A phenylalanine lies at the heart of this binding site, on a helix rich in aromatic side chains, where two helices of the starting binder close around it. It belongs to a retrotransposon gag domain-containing protein from Stephania, of which our target may be a single domain.

The target sequence: MTVATHGEFETCDAFKQKFYQQYFPPSVMKRLRREFMDLRQGPEEPVMQYMDIYDYLRQFVGDLVRDESEDMYYFGDGLKPDIGYYVVSIGAMTITEIYERALAHETYYLGRVA

The starting design, a 91-residue minibinder: SEAREEVLSLIGWVMSEIKIPVILFLRFEDVTPEQVRDIYEFAEEAVEELDDLKEDVLKNPVSEEYIREVKRELFEIYRRFLRRIRRVRSR

Backbone model:
């Protein structure tokens, strides 16, 4: 049940709930969740672009990505195979380390083709 | 004031929500370079409207009626932006 705002102040949380109810109904939220589950780094997609999209979609699946180890799993699973294998082989321990190593791997290969 | 800071925070929050339709459209739709330019232009224009609203909030007395009007305008800015995005999708 939506409580109509009447009187002096509507809280920020109440405003945001109305906004989400109007523009992010359950069907949109289910689509965002599906997009997260299907998210893969494209064959020509820079790591940075994949990271930005991942970070954005992750916020809609907090029930699925509950801790850093799940975060690392889903992010890493979506990387291009050569990058994903590299990151796993070095034993990254944090999501930040995965980000740094994936970016470094990409930069190294771009630099080799001078 | 506290009320002013809260309204400015909501404007910033709506500004960050502009990114959602842009990301979804550009990532998950087949788009032409012209459509890409249109989407970025629509997003930029929406951000400009939100910036103008922010300046207005900084200049005006913050009353409960004024806050309600700003909140209504936030919804209208986002609605207009979404309508423009949808028009690009339909042709």
């Amino acid at each position: 049940m939506t409580v109509a705002t009447h009187g002096e102040f509507e809280t920020c949380d109440a405003f945001k709930q109305k906004f989400y109810q109007q523009y992010f109904p359950p069907s949109v939220m289910k689509r965002l969740r599906r997009e997260f589950m299907d998210l893969r780094q494209g064959p020509e997609e820079p790591v940075m672009q994949y990271m930005d999209i991942y970070d954005y979609l992750r916020q809609f699946v907090g029930d699925l990505v509950r801790d850093e180890s799940e975060d690392m799993y889903y992010f890493g699973d979506g990387l291009k195979p050569d990058i994903g294998y590299y990151v796993v082989s070095i034993g990254a321990m944090t999501i930040t380390e995965i980000y740094e190593r994936a970016l470094a791997h990409e930069t190294y290969y771009l630099g080799r083709v001078a | 004031s506290e009320a002013r800071e809260e309204v400015l925070s909501l404007i910033g929050w709506v500004m960050s929500e502009i990114k959602i339709p842009v990301i979804l459209f550009l990532r998950f739709e087949d788009v032409t370079p012209e459509q890409v330019r249109d989407i970025y232009e629509f997003a930029e224009e929406a951000v400009e409207e939100l910036d103008d609203l922010k300046e207005d909030v900084l200049k005006n007395p913050v009353s409960e009626e004024y806050i309600r009007e700003v909140k209504r305008e936030l919804f209208e800015i986002y609605r207009r932006f979404l309508r423009r995005i949808r028009r690009v999708r339909s042709r």

All structures and binding effects here are computed, and only experiments could confirm them. Each step makes two replacements in the binder and compares the result with the reference, the best design so far.

## Step 1: Leu24 and Glu64

Problem: What happens with Leu24Ile and Glu64Asn? Leu24, in the binder's first helix, rests on target Leu32, while Glu64, in its third, has no lasting target contact.

Solution: The pair is predicted to be harmless, and the reference stays. The variant's placement is uncertain, so its contacts cannot be read.

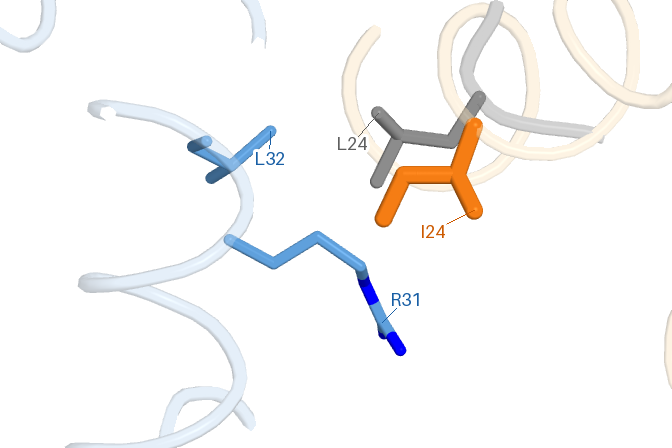
Leu24Ile near target Arg31 and Leu32, with the old side chain in gray, the new one in orange and target residues in blue. These views use one predicted model apiece and draw its polar contacts as dashes; the discussion ignores those that don't recur across predictions.

## Step 2: Phe28 and Tyr78

Problem: How do Phe28Leu and Tyr78Arg fare? Phe28, in the first helix, touches target Glu35. Tyr78, in the third, lies against target Phe19 and Tyr23.

Solution: Predicted binding is weaker, so both are dropped. No reliable complex emerges. A charged arginine may suit those aromatic neighbors poorly, though either replacement could be responsible.

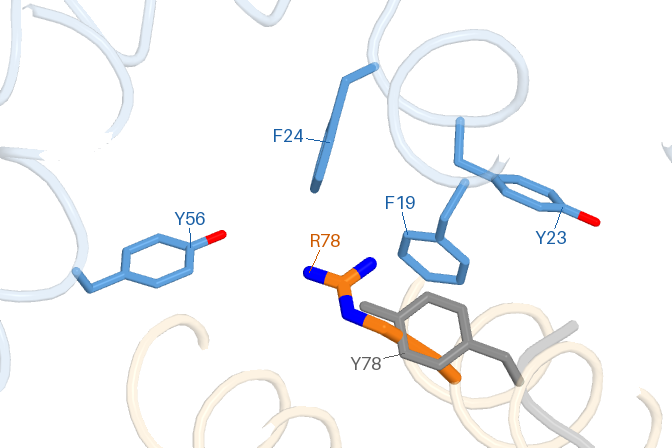
Tyr78Arg with target Phe19, Tyr23, Phe24 and Tyr56.

## Step 3: Leu10 and Ile20

Problem: What do Leu10Asn and Ile20Val do to the first helix? Leu10 meets target Cys12, Phe15 and Lys16, and Ile20 meets target Phe24, Tyr56 and Phe60.

Solution: This combination is predicted to diminish binding and is set aside. The binder's position is unclear, but polar asparagine and the smaller valine could each leave hydrophobic surface less well covered.

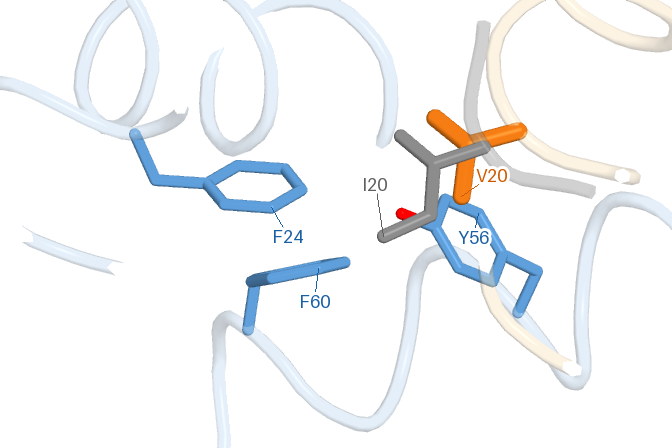
Ile20Val beside target Phe24, Tyr56 and Phe60.

## Step 4: Arg27 and Phe75

Problem: What follows from Arg27His and Phe75Tyr? Arg27, in the first helix, forms a salt bridge with target Glu45, hydrogen-bonds to the Arg40 backbone and touches Ile53. Phe75, in the third, nestles among target Phe15, Lys18, Phe19, Gln22 and Tyr23, with a backbone hydrogen bond to Tyr23.

Solution: The pair is predicted to be harmful and is discarded. Without a dependable structure, we can only guess that the shorter, mostly neutral histidine loses the salt bridge, or that tyrosine's hydroxyl crowds its neighbors.

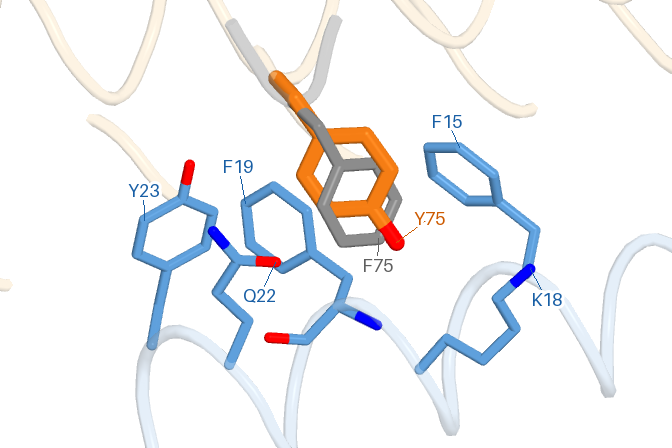
Phe75Tyr among target Phe15, Lys18, Phe19, Gln22 and Tyr23.

## Step 5: Phe28 and Glu64

Problem: What if Phe28Leu comes with Glu64Asp? Phe28 leans on target Glu35, and Glu64 makes no consistent contact.

Solution: Predicted binding is about the same, and the reference stands. Leu28 only grazes target Arg31, and Asp64 finds no partner. Binder Arg27 gains a salt bridge with target Glu35, while binder Val14 leaves target Phe15. Since leucine is acceptable here, Tyr78Arg becomes the likelier cause of the loss in step 2.

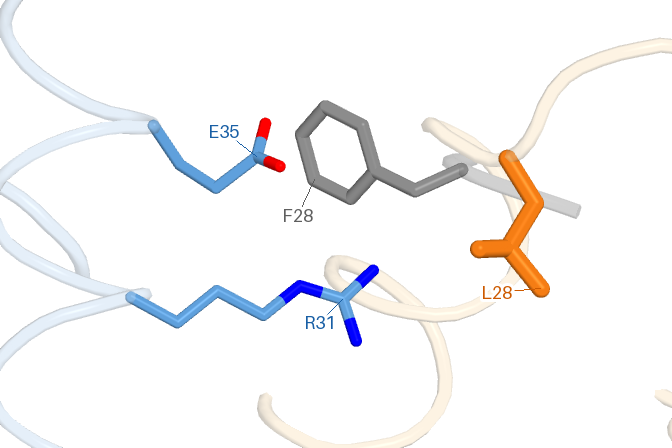
Phe28Leu near target Arg31 and Glu35.

## Step 6: Trp13 and Glu64

Problem: What is the effect of Trp13Phe and Glu64Pro? Trp13, in the first helix, covers target Phe15, Lys16, Phe19 and Tyr20. Glu64 has no regular partner.

Solution: Both together are predicted to be tolerated, without displacing the reference. The modelled arrangement is too uncertain to explain why, although phenylalanine does preserve an aromatic ring.

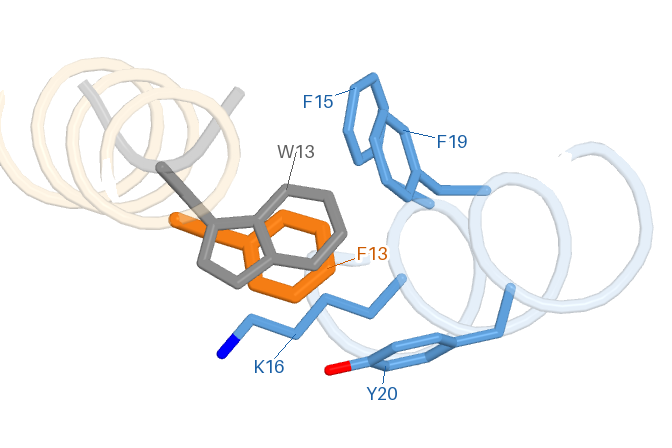
Trp13Phe against target Phe15, Lys16, Phe19 and Tyr20.

## Step 7: Ile23 and Tyr78

Problem: How does the binder take Ile23Phe and Tyr78His? Ile23, in the first helix, touches target Ile53 and Tyr56, while Tyr78 contacts target Phe19 and Tyr23.

Solution: These replacements are predicted to be damaging and are not kept. The complex is poorly defined. Phenylalanine may be too bulky, or histidine too small and polar. Both variants lacking Tyr78 have lost ground, hinting that its ring matters.

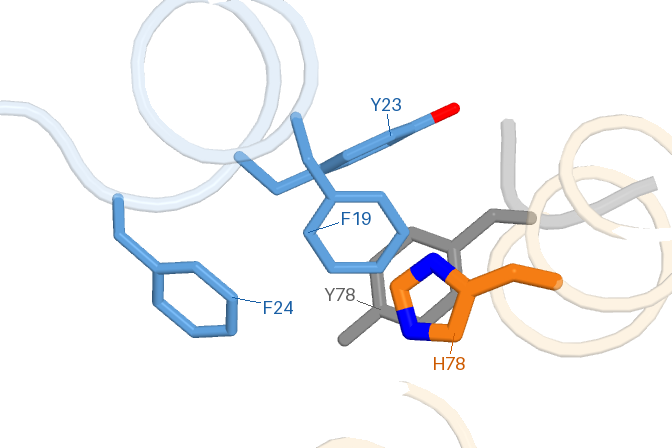
Tyr78His beside target Phe19, Tyr23 and Phe24.

## Step 8: Ile20 and Phe75

Problem: Where do Ile20Val and Phe75Gln lead? Ile20 sits against target Phe24, Tyr56 and Phe60, and Phe75 spans the target's surface from Phe15 to Tyr23.

Solution: Predicted binding hardly moves, so the reference remains. Val20 touches target Phe24, Leu32 and Tyr56, with a backbone hydrogen bond to Tyr56. Gln75 keeps target Phe15 and hydrogen-bonds to Tyr23. Binder Glu6 loses target Cys12, and binder Trp13 and Val14 lose target Phe15. The new hydrogen bonds may offset the lost packing, and suspicion for step 3 shifts toward Leu10Asn.

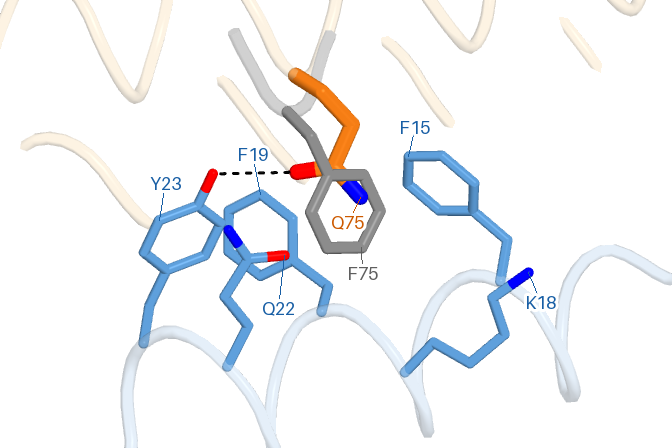
Phe75Gln with target Phe15, Lys18, Phe19, Gln22 and Tyr23.

## Step 9: Glu6 and Phe75

Problem: What comes of Glu6Lys and Phe75Met? Glu6, early in the first helix, touches target Cys12, and Phe75 lies between the target's aromatic rings, Lys18 and Gln22.

Solution: The pair is predicted to be harmless, leaving the reference in place. Lys6 still reaches target Cys12 despite the reversed charge. Met75 retains phenylalanine's contacts except target Lys18, suggesting that a flexible hydrophobic chain can stand in for the ring.

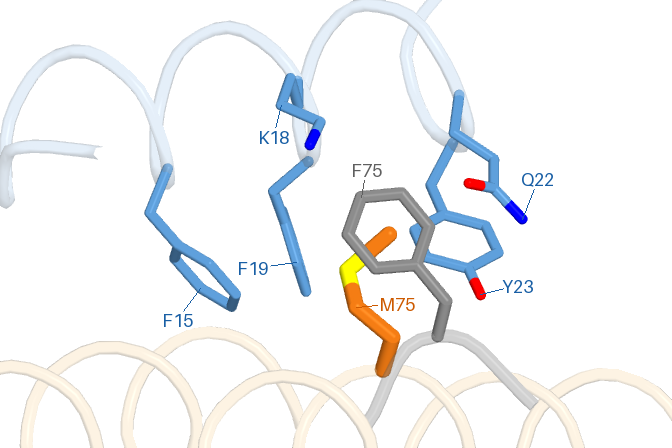
Phe75Met amid target Phe15, Lys18, Phe19, Gln22 and Tyr23.

## Step 10: Val14 and Lys71

Problem: How do Val14Ala and Lys71Arg affect the interface? Val14, in the first helix, touches target Phe15 and Phe19. Lys71 reaches the same Phe15 from the third helix.

Solution: Predicted binding weakens, and neither is retained. There is no trustworthy placement to inspect. Alanine might leave a gap, or arginine's broader tip might fit less well.

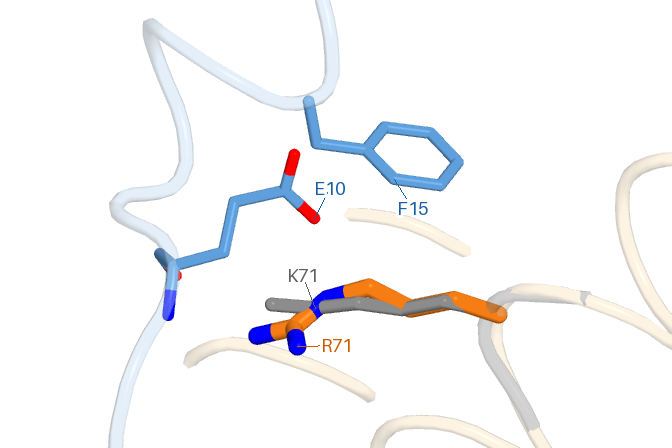
Lys71Arg near target Glu10 and Phe15, with the variant laid onto the earlier design's pose.

## Step 11: Leu10 and Glu64

Problem: What do Leu10Phe and Glu64Met bring? Leu10 fits against target Cys12, Phe15 and Lys16, whereas Glu64 has no stable contact.

Solution: Together they are predicted to diminish binding, so the reference holds. The binder cannot be placed with confidence. Position 64 has accepted varied side chains, which points tentatively to position 10, where leucine may offer both the size and the hydrophobicity needed.

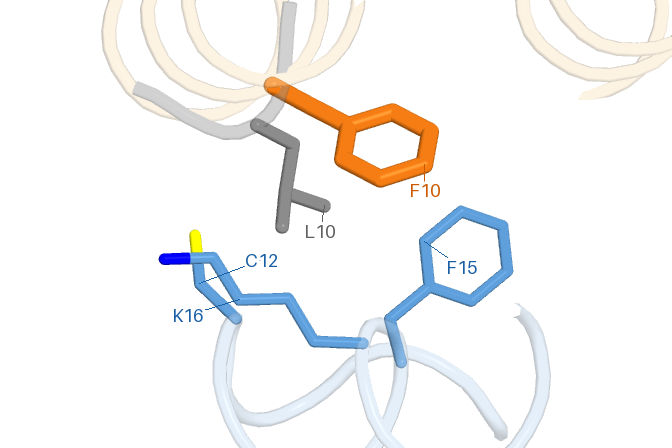
Leu10Phe by target Cys12, Phe15 and Lys16.

## Step 12: Ile20 and Arg79

Problem: How do Ile20Met and Arg79Ser play out? Ile20 contacts target Phe24, Tyr56 and Phe60, while Arg79, in the third helix, just brushes target Tyr23.

Solution: The pair is predicted to boost binding and becomes the reference. Met20 keeps target Phe24 and Tyr56 but loses Phe60, and Ser79 hydrogen-bonds to target Tyr23. That bond may help, as may methionine's flexibility, but their contributions cannot be separated.

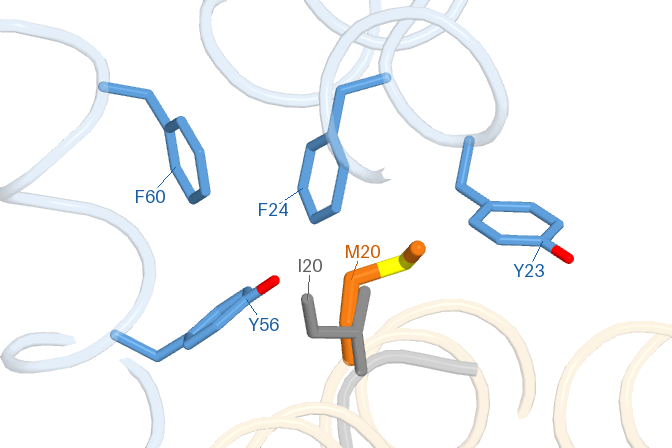
Ile20Met with target Tyr23, Phe24, Tyr56 and Phe60.

## Step 13: Arg27 and Ser63

Problem: What changes with Arg27Lys and Ser63Thr? Arg27 engages target Glu45, Ile53 and the Arg40 backbone. Ser63, in a binder loop, has no persistent contact.

Solution: Predicted binding is much stronger, and both carry into the new reference. Lys27 preserves arginine's interactions and adds target Leu39, while Thr63 skims target Phe9. Binder Phe28 gains target Asp38 and Leu39, although binder Glu29 nears the like-charged target Glu35. Binder Glu6 and Leu10 lose target Cys12 and Lys16, respectively. Lysine's slimmer tip may let this region settle closer while keeping the salt bridge, but threonine could also contribute.

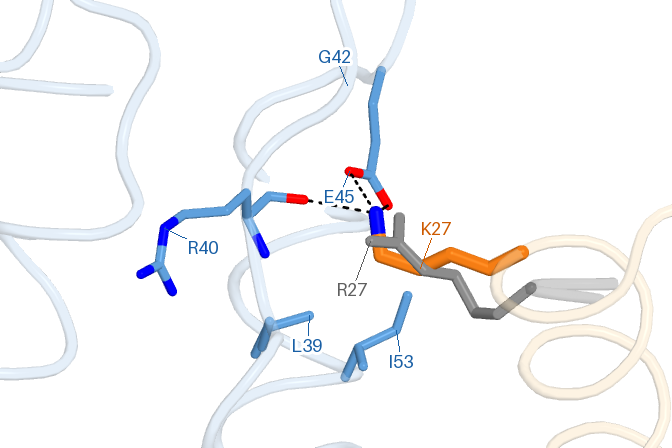
Arg27Lys among target Leu39, Arg40, Gly42, Glu45 and Ile53.

## Step 14: Glu64 and Phe75

Problem: What results from Glu64Gln and Phe75Arg? Glu64 now touches target Phe9, and Phe75 still lies among target Phe15, Lys18, Phe19, Gln22 and Tyr23.

Solution: This pair is predicted to be severely damaging and is abandoned. No convincing complex forms. Position 75 accepted neutral glutamine and methionine earlier, so a positive charge among aromatic rings and near target Lys18 is a plausible cause. Glu64's new contact could matter too.

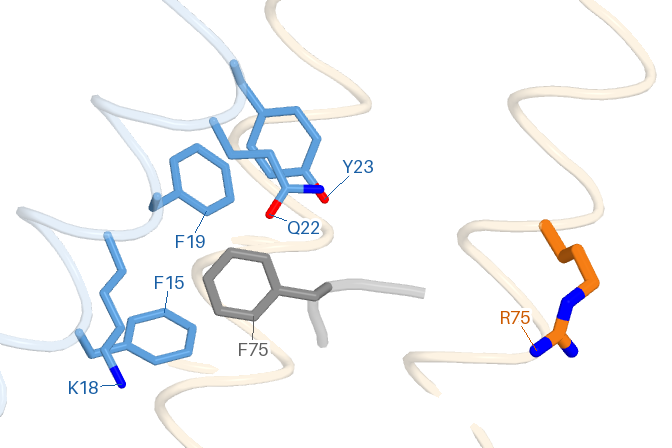
Phe75Arg with target Phe15, Lys18, Phe19, Gln22 and Tyr23, the variant laid onto the earlier design's pose.

## Step 15: Ser16 and Glu17

Problem: What about the first-helix neighbors Ser16Tyr and Glu17His? Ser16 has no firm contact. Glu17 touches target Phe19 and Tyr56, hydrogen-bonding to the latter.

Solution: The two are predicted to be advantageous and enter the reference. Tyr16 lies against target Tyr56. His17 keeps glutamate's contacts, including the hydrogen bond, and adds target Tyr20 and Phe24. Binder Glu6 and Leu10 regain target Cys12 and Lys16. The rings probably complement this aromatic surface, though neither is tested alone.

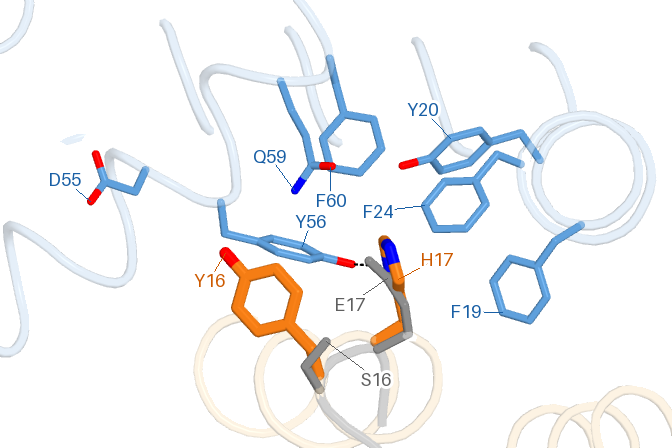
Glu17His and Ser16Tyr with target Phe19, Tyr20, Phe24, Tyr56 and Phe60.

## Step 16: Glu6 and Trp13

Problem: What difference do Glu6Met and Trp13Phe make? Glu6 contacts target Cys12, and Trp13 rests on target Phe15, Lys16, Phe19 and Tyr20.

Solution: The replacements are predicted to be tolerated, and the reference is unchanged. Both new residues keep their predecessors' partners. Binder His17 gains a hydrogen bond to target Tyr20, while binder Val14 loses target Phe19. A smaller ring appears sufficient at position 13, consistent with step 6.

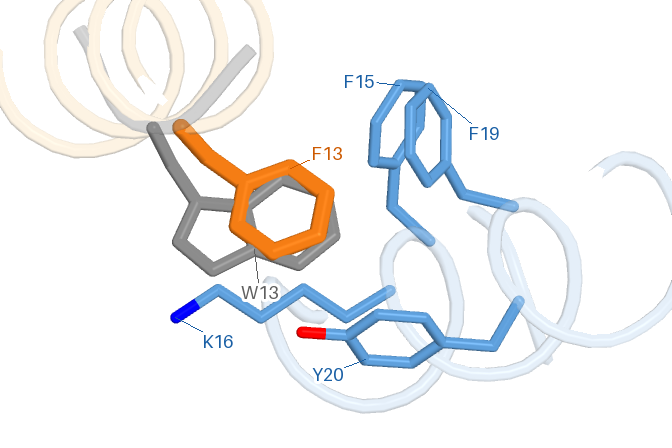
Trp13Phe alongside target Phe15, Lys16, Phe19 and Tyr20.

## What this target wants

The best design comes from step 15 and carries Ser16Tyr, Glu17His, Ile20Met, Arg27Lys, Ser63Thr and Arg79Ser. Its predicted binding is much stronger than that of the start, and its interface is modelled with confidence.

The final sequence: SEAREEVLSLIGWVMYHIKMPVILFLKFEDVTPEQVRDIYEFAEEAVEELDDLKEDVLKNPVTEEYIREVKRELFEIYSRFLRRIRRVRSR

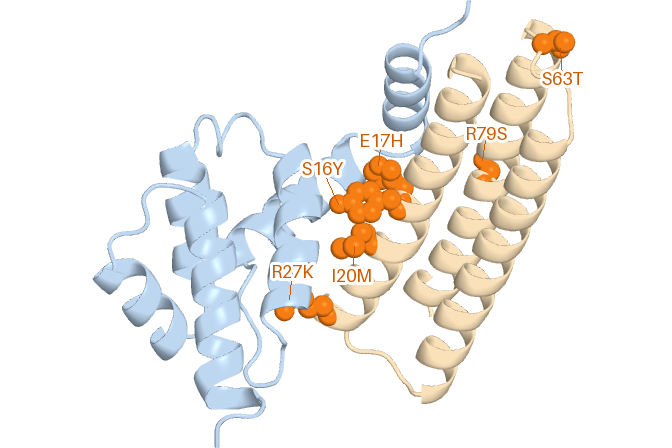
The whole final complex, with the target in pale blue, the binder in pale orange and side chains that differ from the start as orange spheres.

The predictions favor hydrophobic and aromatic cover for target Phe15, Phe19 and Tyr23. On the binder, that means keeping Leu10, Val14, Leu74 and Tyr78, with tryptophan or phenylalanine at 13 and phenylalanine or methionine at 75. Around target Tyr56 and Ile53, they favor rings at binder positions 16 and 17 and aliphatic chains at 20, 23 and 24.

The favored polar contacts include binder Lys27 with target Glu45 and the Arg40 backbone, binder His17 with target Tyr56, and binder Ser79 with target Tyr23. Binder Lys71 also pairs with target Glu10 in the final model. Binder position 6 appears permissive, as does 64 in the starting design.

Because replacements came in pairs, the warnings are inferences. The predictions lean against arginine at binder positions 75 and 78 and against a polar or bulkier residue at 10. Less certainly, they disfavor histidine at 27 or 78, phenylalanine at 23, tyrosine at 75, and alanine at 14 combined with arginine at 71.